# Antibody variants against a DUF2007 domain-containing protein

Target, from an unclassified Pedobacter (residues unprefixed): MKNDSGRLVQVFSGDVWKAKMIESMFLEHDLPCMVKNEHMSSIESPAVSAGGFNAAEVWVAAENAELAGQLVQEFFS

Starting Fv (H: heavy chain, L: light chain, each numbered sequentially): VH: QVQLQESGAEVMKPGASVKISCKATGYTFTRYYIEWMKQRPGGGLEYIGEIKPSDGYTYYNEKFKGKATFTADTSSNTAYMQLSSLTSEDSAVYYCARFGFSFSYWGQGTTLTVSS VL: DIELTQSPATLSVTPGDSVSLSCRASQSVEKFLHWYQQKSHEPPRLLIKYATESASGIPSRFSGSGSGTDFTLSINSVETEDFGMYFCGQRFSSPITFGGGTKLEIK

All structures and effects on binding are computed estimates that have not been tested experimentally.

## H:F99M

With H:F99M in the starting design, is binding to the target tightened or loosened?

Prediction: Tightened, by the look of it. Neither phenylalanine nor the more flexible methionine keeps up a target contact from this CDR-H3 position, and L:F32 loses its packing against F76. The contacts do not explain the gain. H:F99M is kept, and this variant becomes the template, the best design so far.

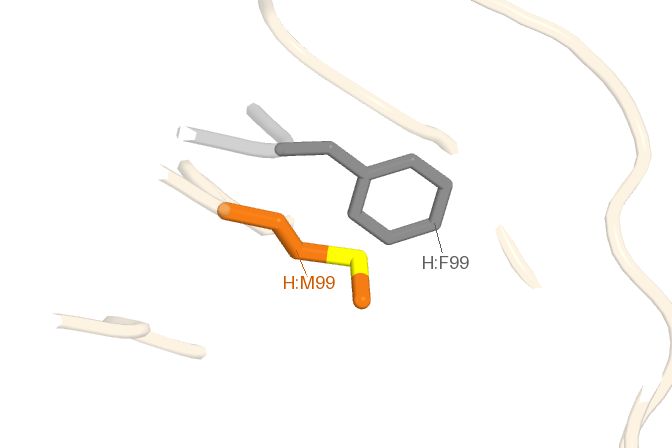
H:F99M, with the old side chain gray and the new one orange; target residues, blue in other close-ups, are too distant to be drawn. Throughout, dashed lines are the polar contacts of just the one model drawn; the text follows the consensus of the predictions, so the two can differ.

## L:F32D and L:S93E

What do L:F32D and L:S93E do to the strength of the complex?

Prediction: They weaken it greatly. In the template, L:F32 of CDR-L1 rests against K18 and F75, while L:S93 of CDR-L3 only grazes W17. The variant cannot be placed reliably on the target. Putting acids beside aromatic target residues may be costly, but the mutations cannot be judged separately.

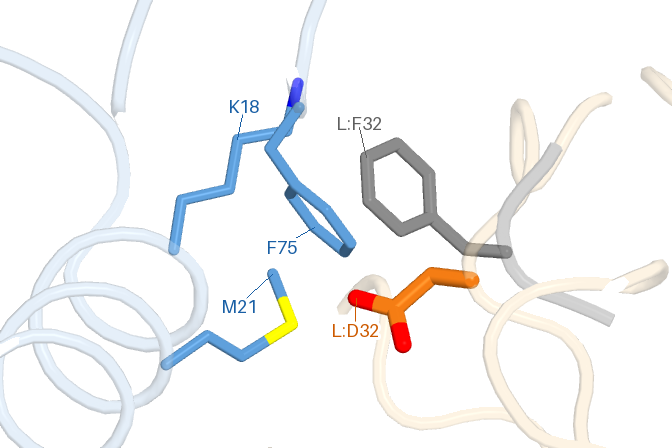
L:F32D with target residues K18, M21 and F75.

## H:F101G and L:S94L

Does combining H:F101G with L:S94L improve binding, or is it a liability?

Prediction: It's a serious liability. H:F101 in CDR-H3 packs against S24, M25, E28 and F75, and its backbone hydrogen-bonds to S24 and E28. L:S94 lies against W17. The variant has no dependable binding mode. Glycine removes the ring and makes the loop more flexible, a plausible cause, though leucine's bulk beside W17 could contribute.

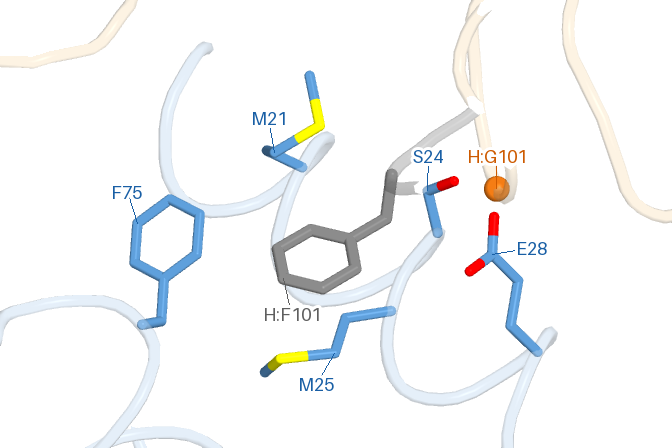
H:F101G, overlaid on the template's pose, with target residues M21, S24, M25, E28 and F75.

## H:G100H

True or false: the H:G100H variant binds the target less tightly than the template does.

Prediction: True, it binds far less tightly. H:G100 only brushes S24 and E28, and with histidine the placement becomes uncertain. In this template, the loop may lack room for a ring or depend on a backbone shape that glycine adopts easily.

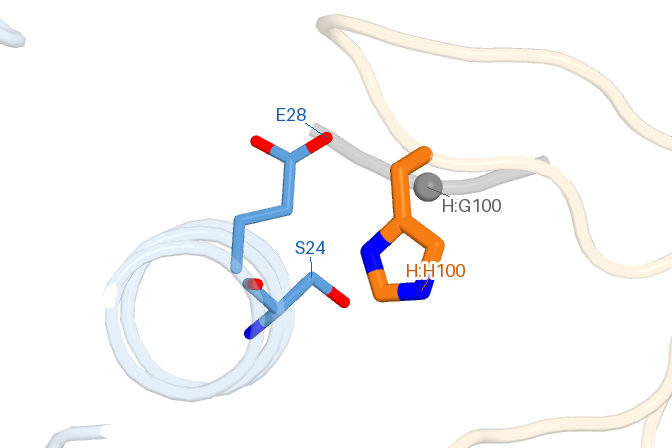
H:G100H with target residues S24 and E28.

## H:F101L

With H:F101L, is binding tightened or loosened?

Prediction: Loosened, it appears. Leucine is still hydrophobic, yet no reliable pose emerges. A branched side chain may be a poor substitute for a flat ring among S24, M25, E28 and F75.

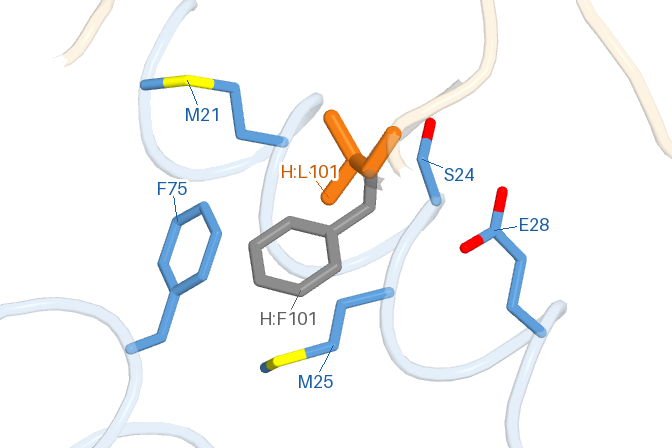
H:F101L with target residues M21, S24, M25, E28 and F75.

## H:G100L

What does H:G100L do to the strength of the complex?

Prediction: It weakens it sharply. Like histidine, leucine leaves the antibody without a well-defined position. Side chains of different chemistry fare alike near S24 and E28, which suggests a problem of size or loop shape.

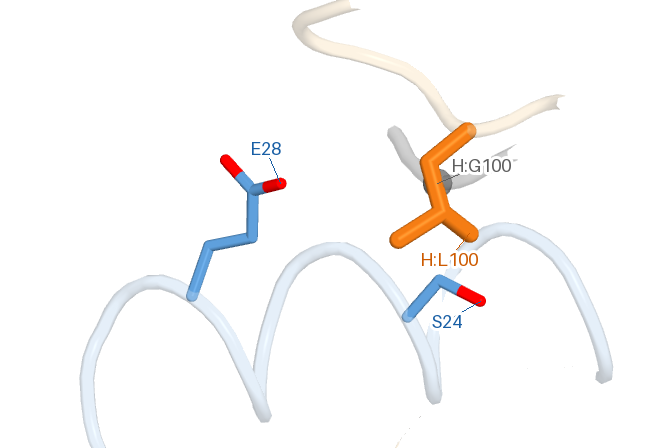
H:G100L with target residues S24 and E28.

## H:F101W

Does H:F101W improve binding, or is it a liability?

Prediction: It's a liability. Tryptophan retains the contacts of H:F101 and also reaches M21 and F76. However, L:K31 loses its hydrogen bond to the F75 backbone, and L:F32 comes away from K18. The larger ring seems to gain its extra contact at the light chain's expense.

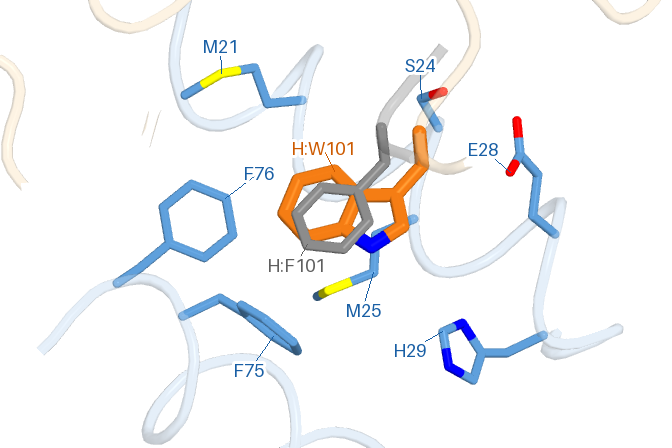
H:F101W with target residues M21, S24, M25, E28, H29, F75 and F76.

## H:G100F and L:F32Y

True or false: the variant with H:G100F and L:F32Y binds less tightly than the template does.

Prediction: True, and by a wide margin. A ring replaces the glycine near S24 and E28, a hydroxyl joins the ring that packs against K18 and F75, and the modelled pose becomes unreliable. Earlier results make H:G100F the likelier cause, but L:F32Y is not tested alone.

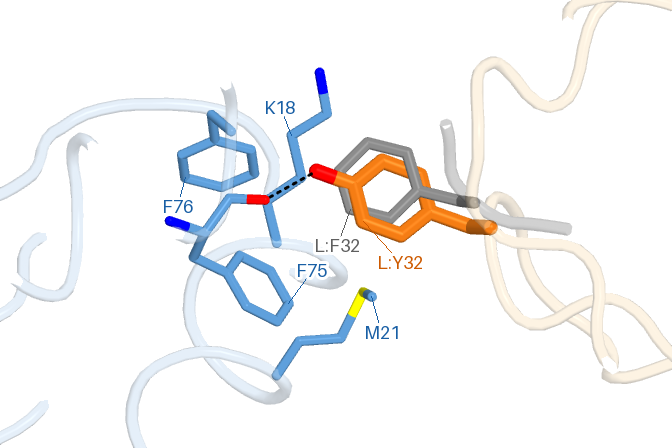
L:F32Y with target residues K18, M21, F75 and F76.

## L:Y50N

With L:Y50N, is binding tightened or loosened?

Prediction: Seemingly neither. L:Y50 in CDR-L2 only skims M21 and F75, and the shorter asparagine has no lasting contact. Elsewhere, H:Y59 gains packing against W17 while the salt bridge from L:E30 to K18 disappears. The tyrosine appears to contribute little here, but the template stays as it is.

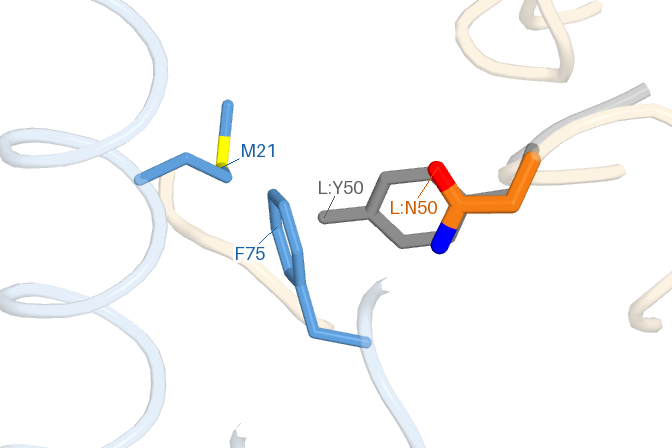
L:Y50N with target residues M21 and F75.

## H:K52R and H:F101H

What do H:K52R and H:F101H do to the strength of the complex?

Prediction: They strengthen it greatly. In CDR-H2, the salt bridge from H:K52 to E23 gives way to a hydrogen bond from H:R52 to N37, on a target strand. H:H101, a smaller and more polar ring, keeps phenylalanine's packing and the backbone hydrogen bond to S24, though not the one to E28.

The antibody also shifts. H:E35 and framework residue H:Y47 now pack against W17, and H:E35 forms a salt bridge with K20. L:E30 lets go of K18, and L:S94 of W17. The new seating may account for the gain, which cannot be assigned to either mutation alone. Both enter the template.

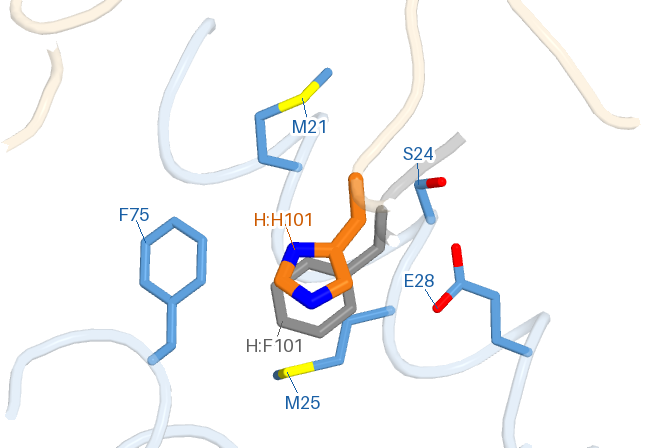
H:F101H with target residues M21, S24, M25, E28 and F75.

## H:H101F and H:F103Y

Does pairing H:H101F with H:F103Y improve binding, or is it a liability?

Prediction: It's a major liability. The restored phenylalanine makes the same contacts as histidine, and position H:103 only grazes E28 with either ring. The differences lie farther off: H:R52 loses N37, H:Y59 loses N54, and H:M99 loses the packing it now has against W17 in the template. L:R91 also comes near K20, bringing positive charges together. Either mutation could be disturbing the fit.

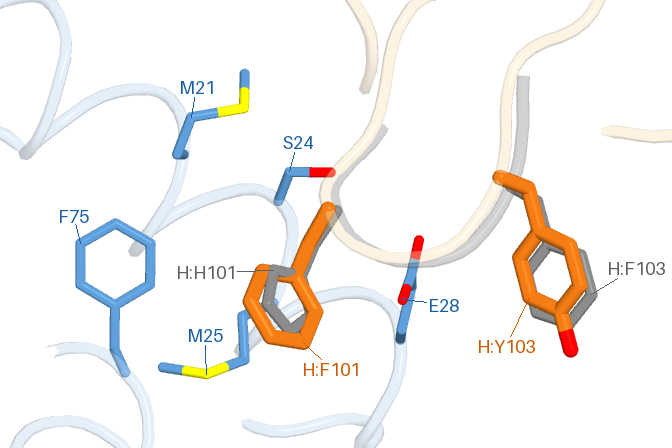
H:H101F and H:F103Y with target residues M21, S24, M25, E28 and F75.

## H:G100N

True or false: the H:G100N variant binds less tightly than the template does.

Prediction: True, much less tightly. In the shifted pose, H:G100 lightly touches M21 and S24. Asparagine is fairly small and could hydrogen-bond to serine, yet the variant finds no convincing position. This template apparently does not accommodate it.

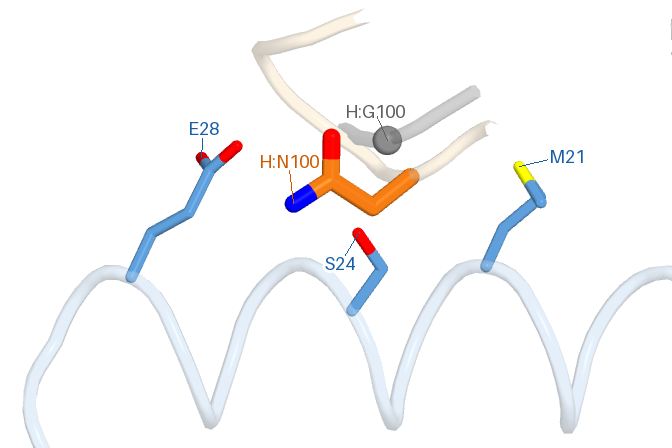
H:G100N with target residues M21, S24 and E28.

## H:Y57F

With H:Y57F, is binding tightened or loosened?

Prediction: Neither, by the look of it. H:Y57 in CDR-H2 packs against N37 and hydrogen-bonds to N54. Phenylalanine, lacking the hydroxyl, gives up that bond but stays on N37 and adds packing against M40. The exchange seems about even, and the template keeps tyrosine.

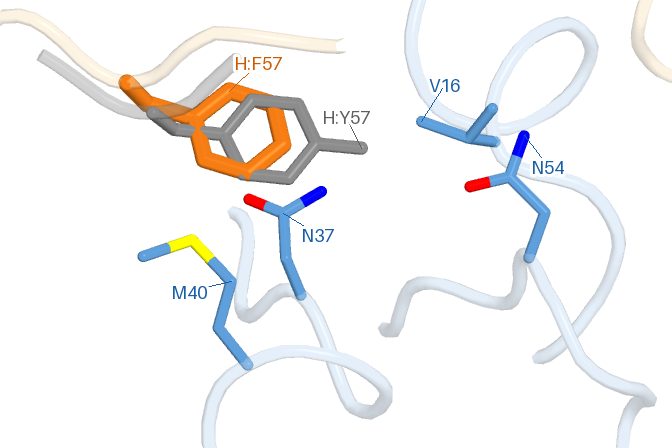
H:Y57F with target residues V16, N37, M40 and N54.

## H:G100L and L:S93G

What do H:G100L and L:S93G do to the strength of the complex?

Prediction: They weaken it substantially. Leucine makes only glancing contact with S24, L27 and E28. L:S93 previously brushed D15, and its replacement forms a backbone hydrogen bond to W17. The antibody moves, adding packing from H:Y57 to K20, H:Y59 to W17 and H:S102 to E28. However, H:E35 loses both W17 and its salt bridge to K20, and H:R31 leaves L27. These losses may outweigh the additions, with the share of each mutation unknown.

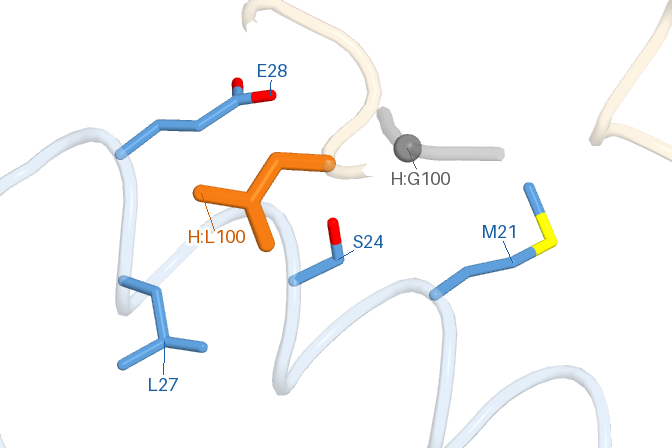
H:G100L with target residues M21, S24, L27 and E28.

## H:R31K and H:R52L

Does combining H:R31K with H:R52L improve binding, or is it a liability?

Prediction: It's a severe liability. In the template, H:R31 of CDR-H1 packs against L27 and H:R52 hydrogen-bonds to N37. The variant has no trustworthy pose. Lysine preserves the charge, whereas leucine's side chain can form no hydrogen bond, so H:R52L is the stronger suspect, though it is not isolated.

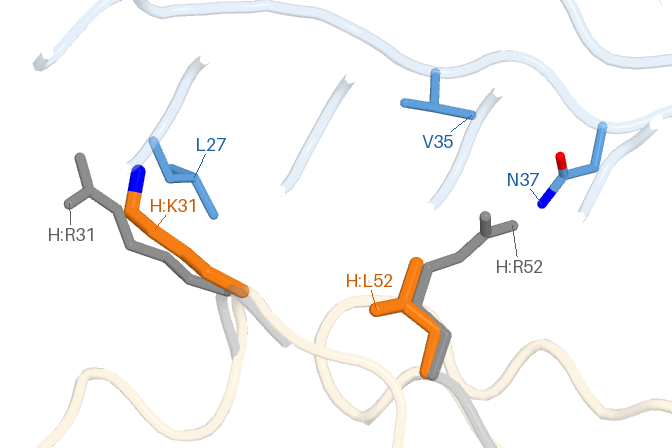
H:R31K and H:R52L with target residues L27, V35 and N37.

## H:P53M and H:G100N

True or false: the variant with H:P53M and H:G100N binds less tightly than the template does.

Prediction: False; it binds more tightly. Where glycine only brushed the target, H:N100 hydrogen-bonds to S24. H:Y33 gains packing and a hydrogen bond with E23, and H:Y57 gains a hydrogen bond to N37, while H:R31 loses L27.

Position H:53 in CDR-H2 has no persistent target contact before or after. Yet H:G100N alone fares far worse in the same template, so H:P53M makes the difference to how it is tolerated. Removing proline's backbone constraint may let the loops settle in a way that suits asparagine. H:P53M is not tested alone. Both mutations enter the template.

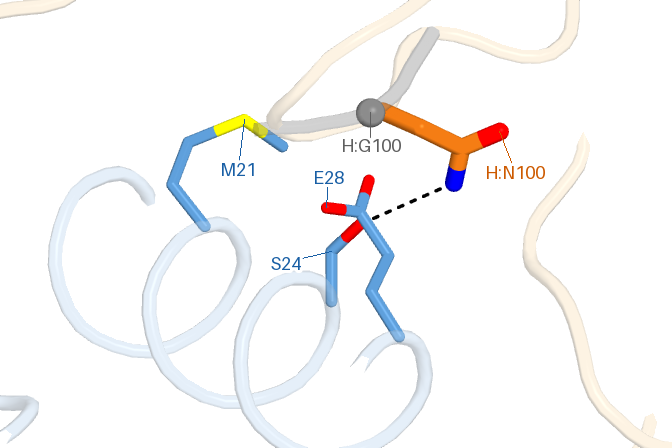
H:G100N with target residues M21, S24 and E28.

## H:Y33S and H:Y59H

With H:Y33S and H:Y59H, is binding tightened or loosened?

Prediction: Greatly loosened, it appears. H:Y33 in CDR-H1 lies against K20 and E23 and hydrogen-bonds to E23, while H:Y59 in CDR-H2 packs against N54. With both shortened, the antibody cannot be positioned with confidence. Serine probably cannot span the gap that tyrosine fills, although H:Y59H may also cost something. The template is unchanged.

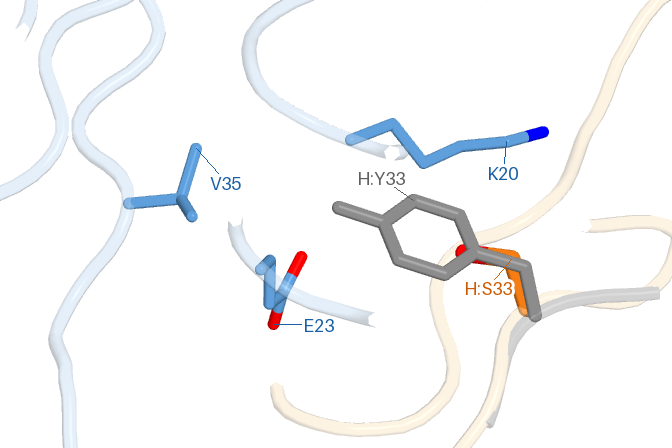
H:Y33S, overlaid on the template's pose, with target residues K20, E23 and V35.

## The best design

The best design carries H:K52R, H:P53M, H:F99M, H:G100N and H:F101H. It is predicted to bind far better than the starting Fv, and its interface is modelled with confidence.

Final sequence: VH: QVQLQESGAEVMKPGASVKISCKATGYTFTRYYIEWMKQRPGGGLEYIGEIRMSDGYTYYNEKFKGKATFTADTSSNTAYMQLSSLTSEDSAVYYCARMNHSFSYWGQGTTLTVSS VL: DIELTQSPATLSVTPGDSVSLSCRASQSVEKFLHWYQQKSHEPPRLLIKYATESASGIPSRFSGSGSGTDFTLSINSVETEDFGMYFCGQRFSSPITFGGGTKLEIK

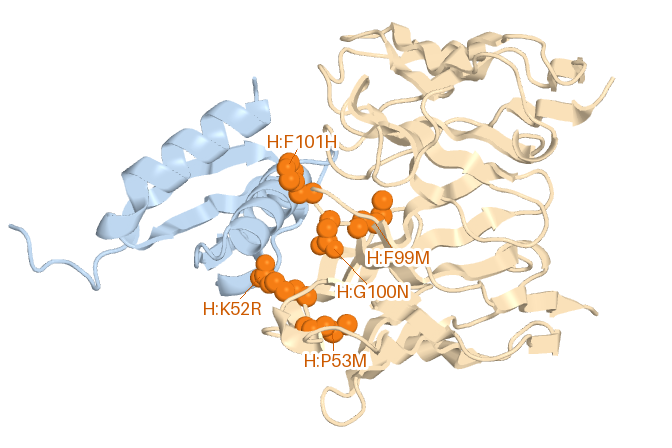
The whole final complex, with the target pale blue, the binder pale orange and the side chains that differ from the start as orange spheres.

## What this target wants from a binder

The predictions favor a binder that covers the helical face from W17 to E28 and reaches F75 and the nearby strands. W17 is surrounded by H:E35, H:Y47, H:M99, L:R91 and L:I96. K20 pairs with the acids H:E35 and H:E50, and the tyrosine at H:33 lies across K20 and E23.

In CDR-H3, the favored combination is a compact ring at H:101 against S24, M25, E28 and F75, with H:S102 hydrogen-bonding to E28. Histidine does best, in company with H:R52. Position H:100 favors glycine, or asparagine when H:M53 is also present.

On the strands, the models favor hydrogen bonding to N37, as H:R52 provides, and aromatic packing from H:57 and H:59. In the light chain, the L:F32 ring covers K18, F75 and F76, L:K31 bonds to the backbone of F75 and S77, and L:S94 bonds to D15. L:Y50 and the hydroxyl of H:Y57 look dispensable in the templates where they are tested.

The predictions argue against histidine or leucine at H:100 and leucine or tryptophan at H:101. Variants that strip the ring from H:33, H:101 or L:32, or make H:52 hydrophobic, also fare badly, though each carries a second mutation. Added contacts do not ensure tighter predicted binding, and a mutation that is disfavored alone can be favored with a partner.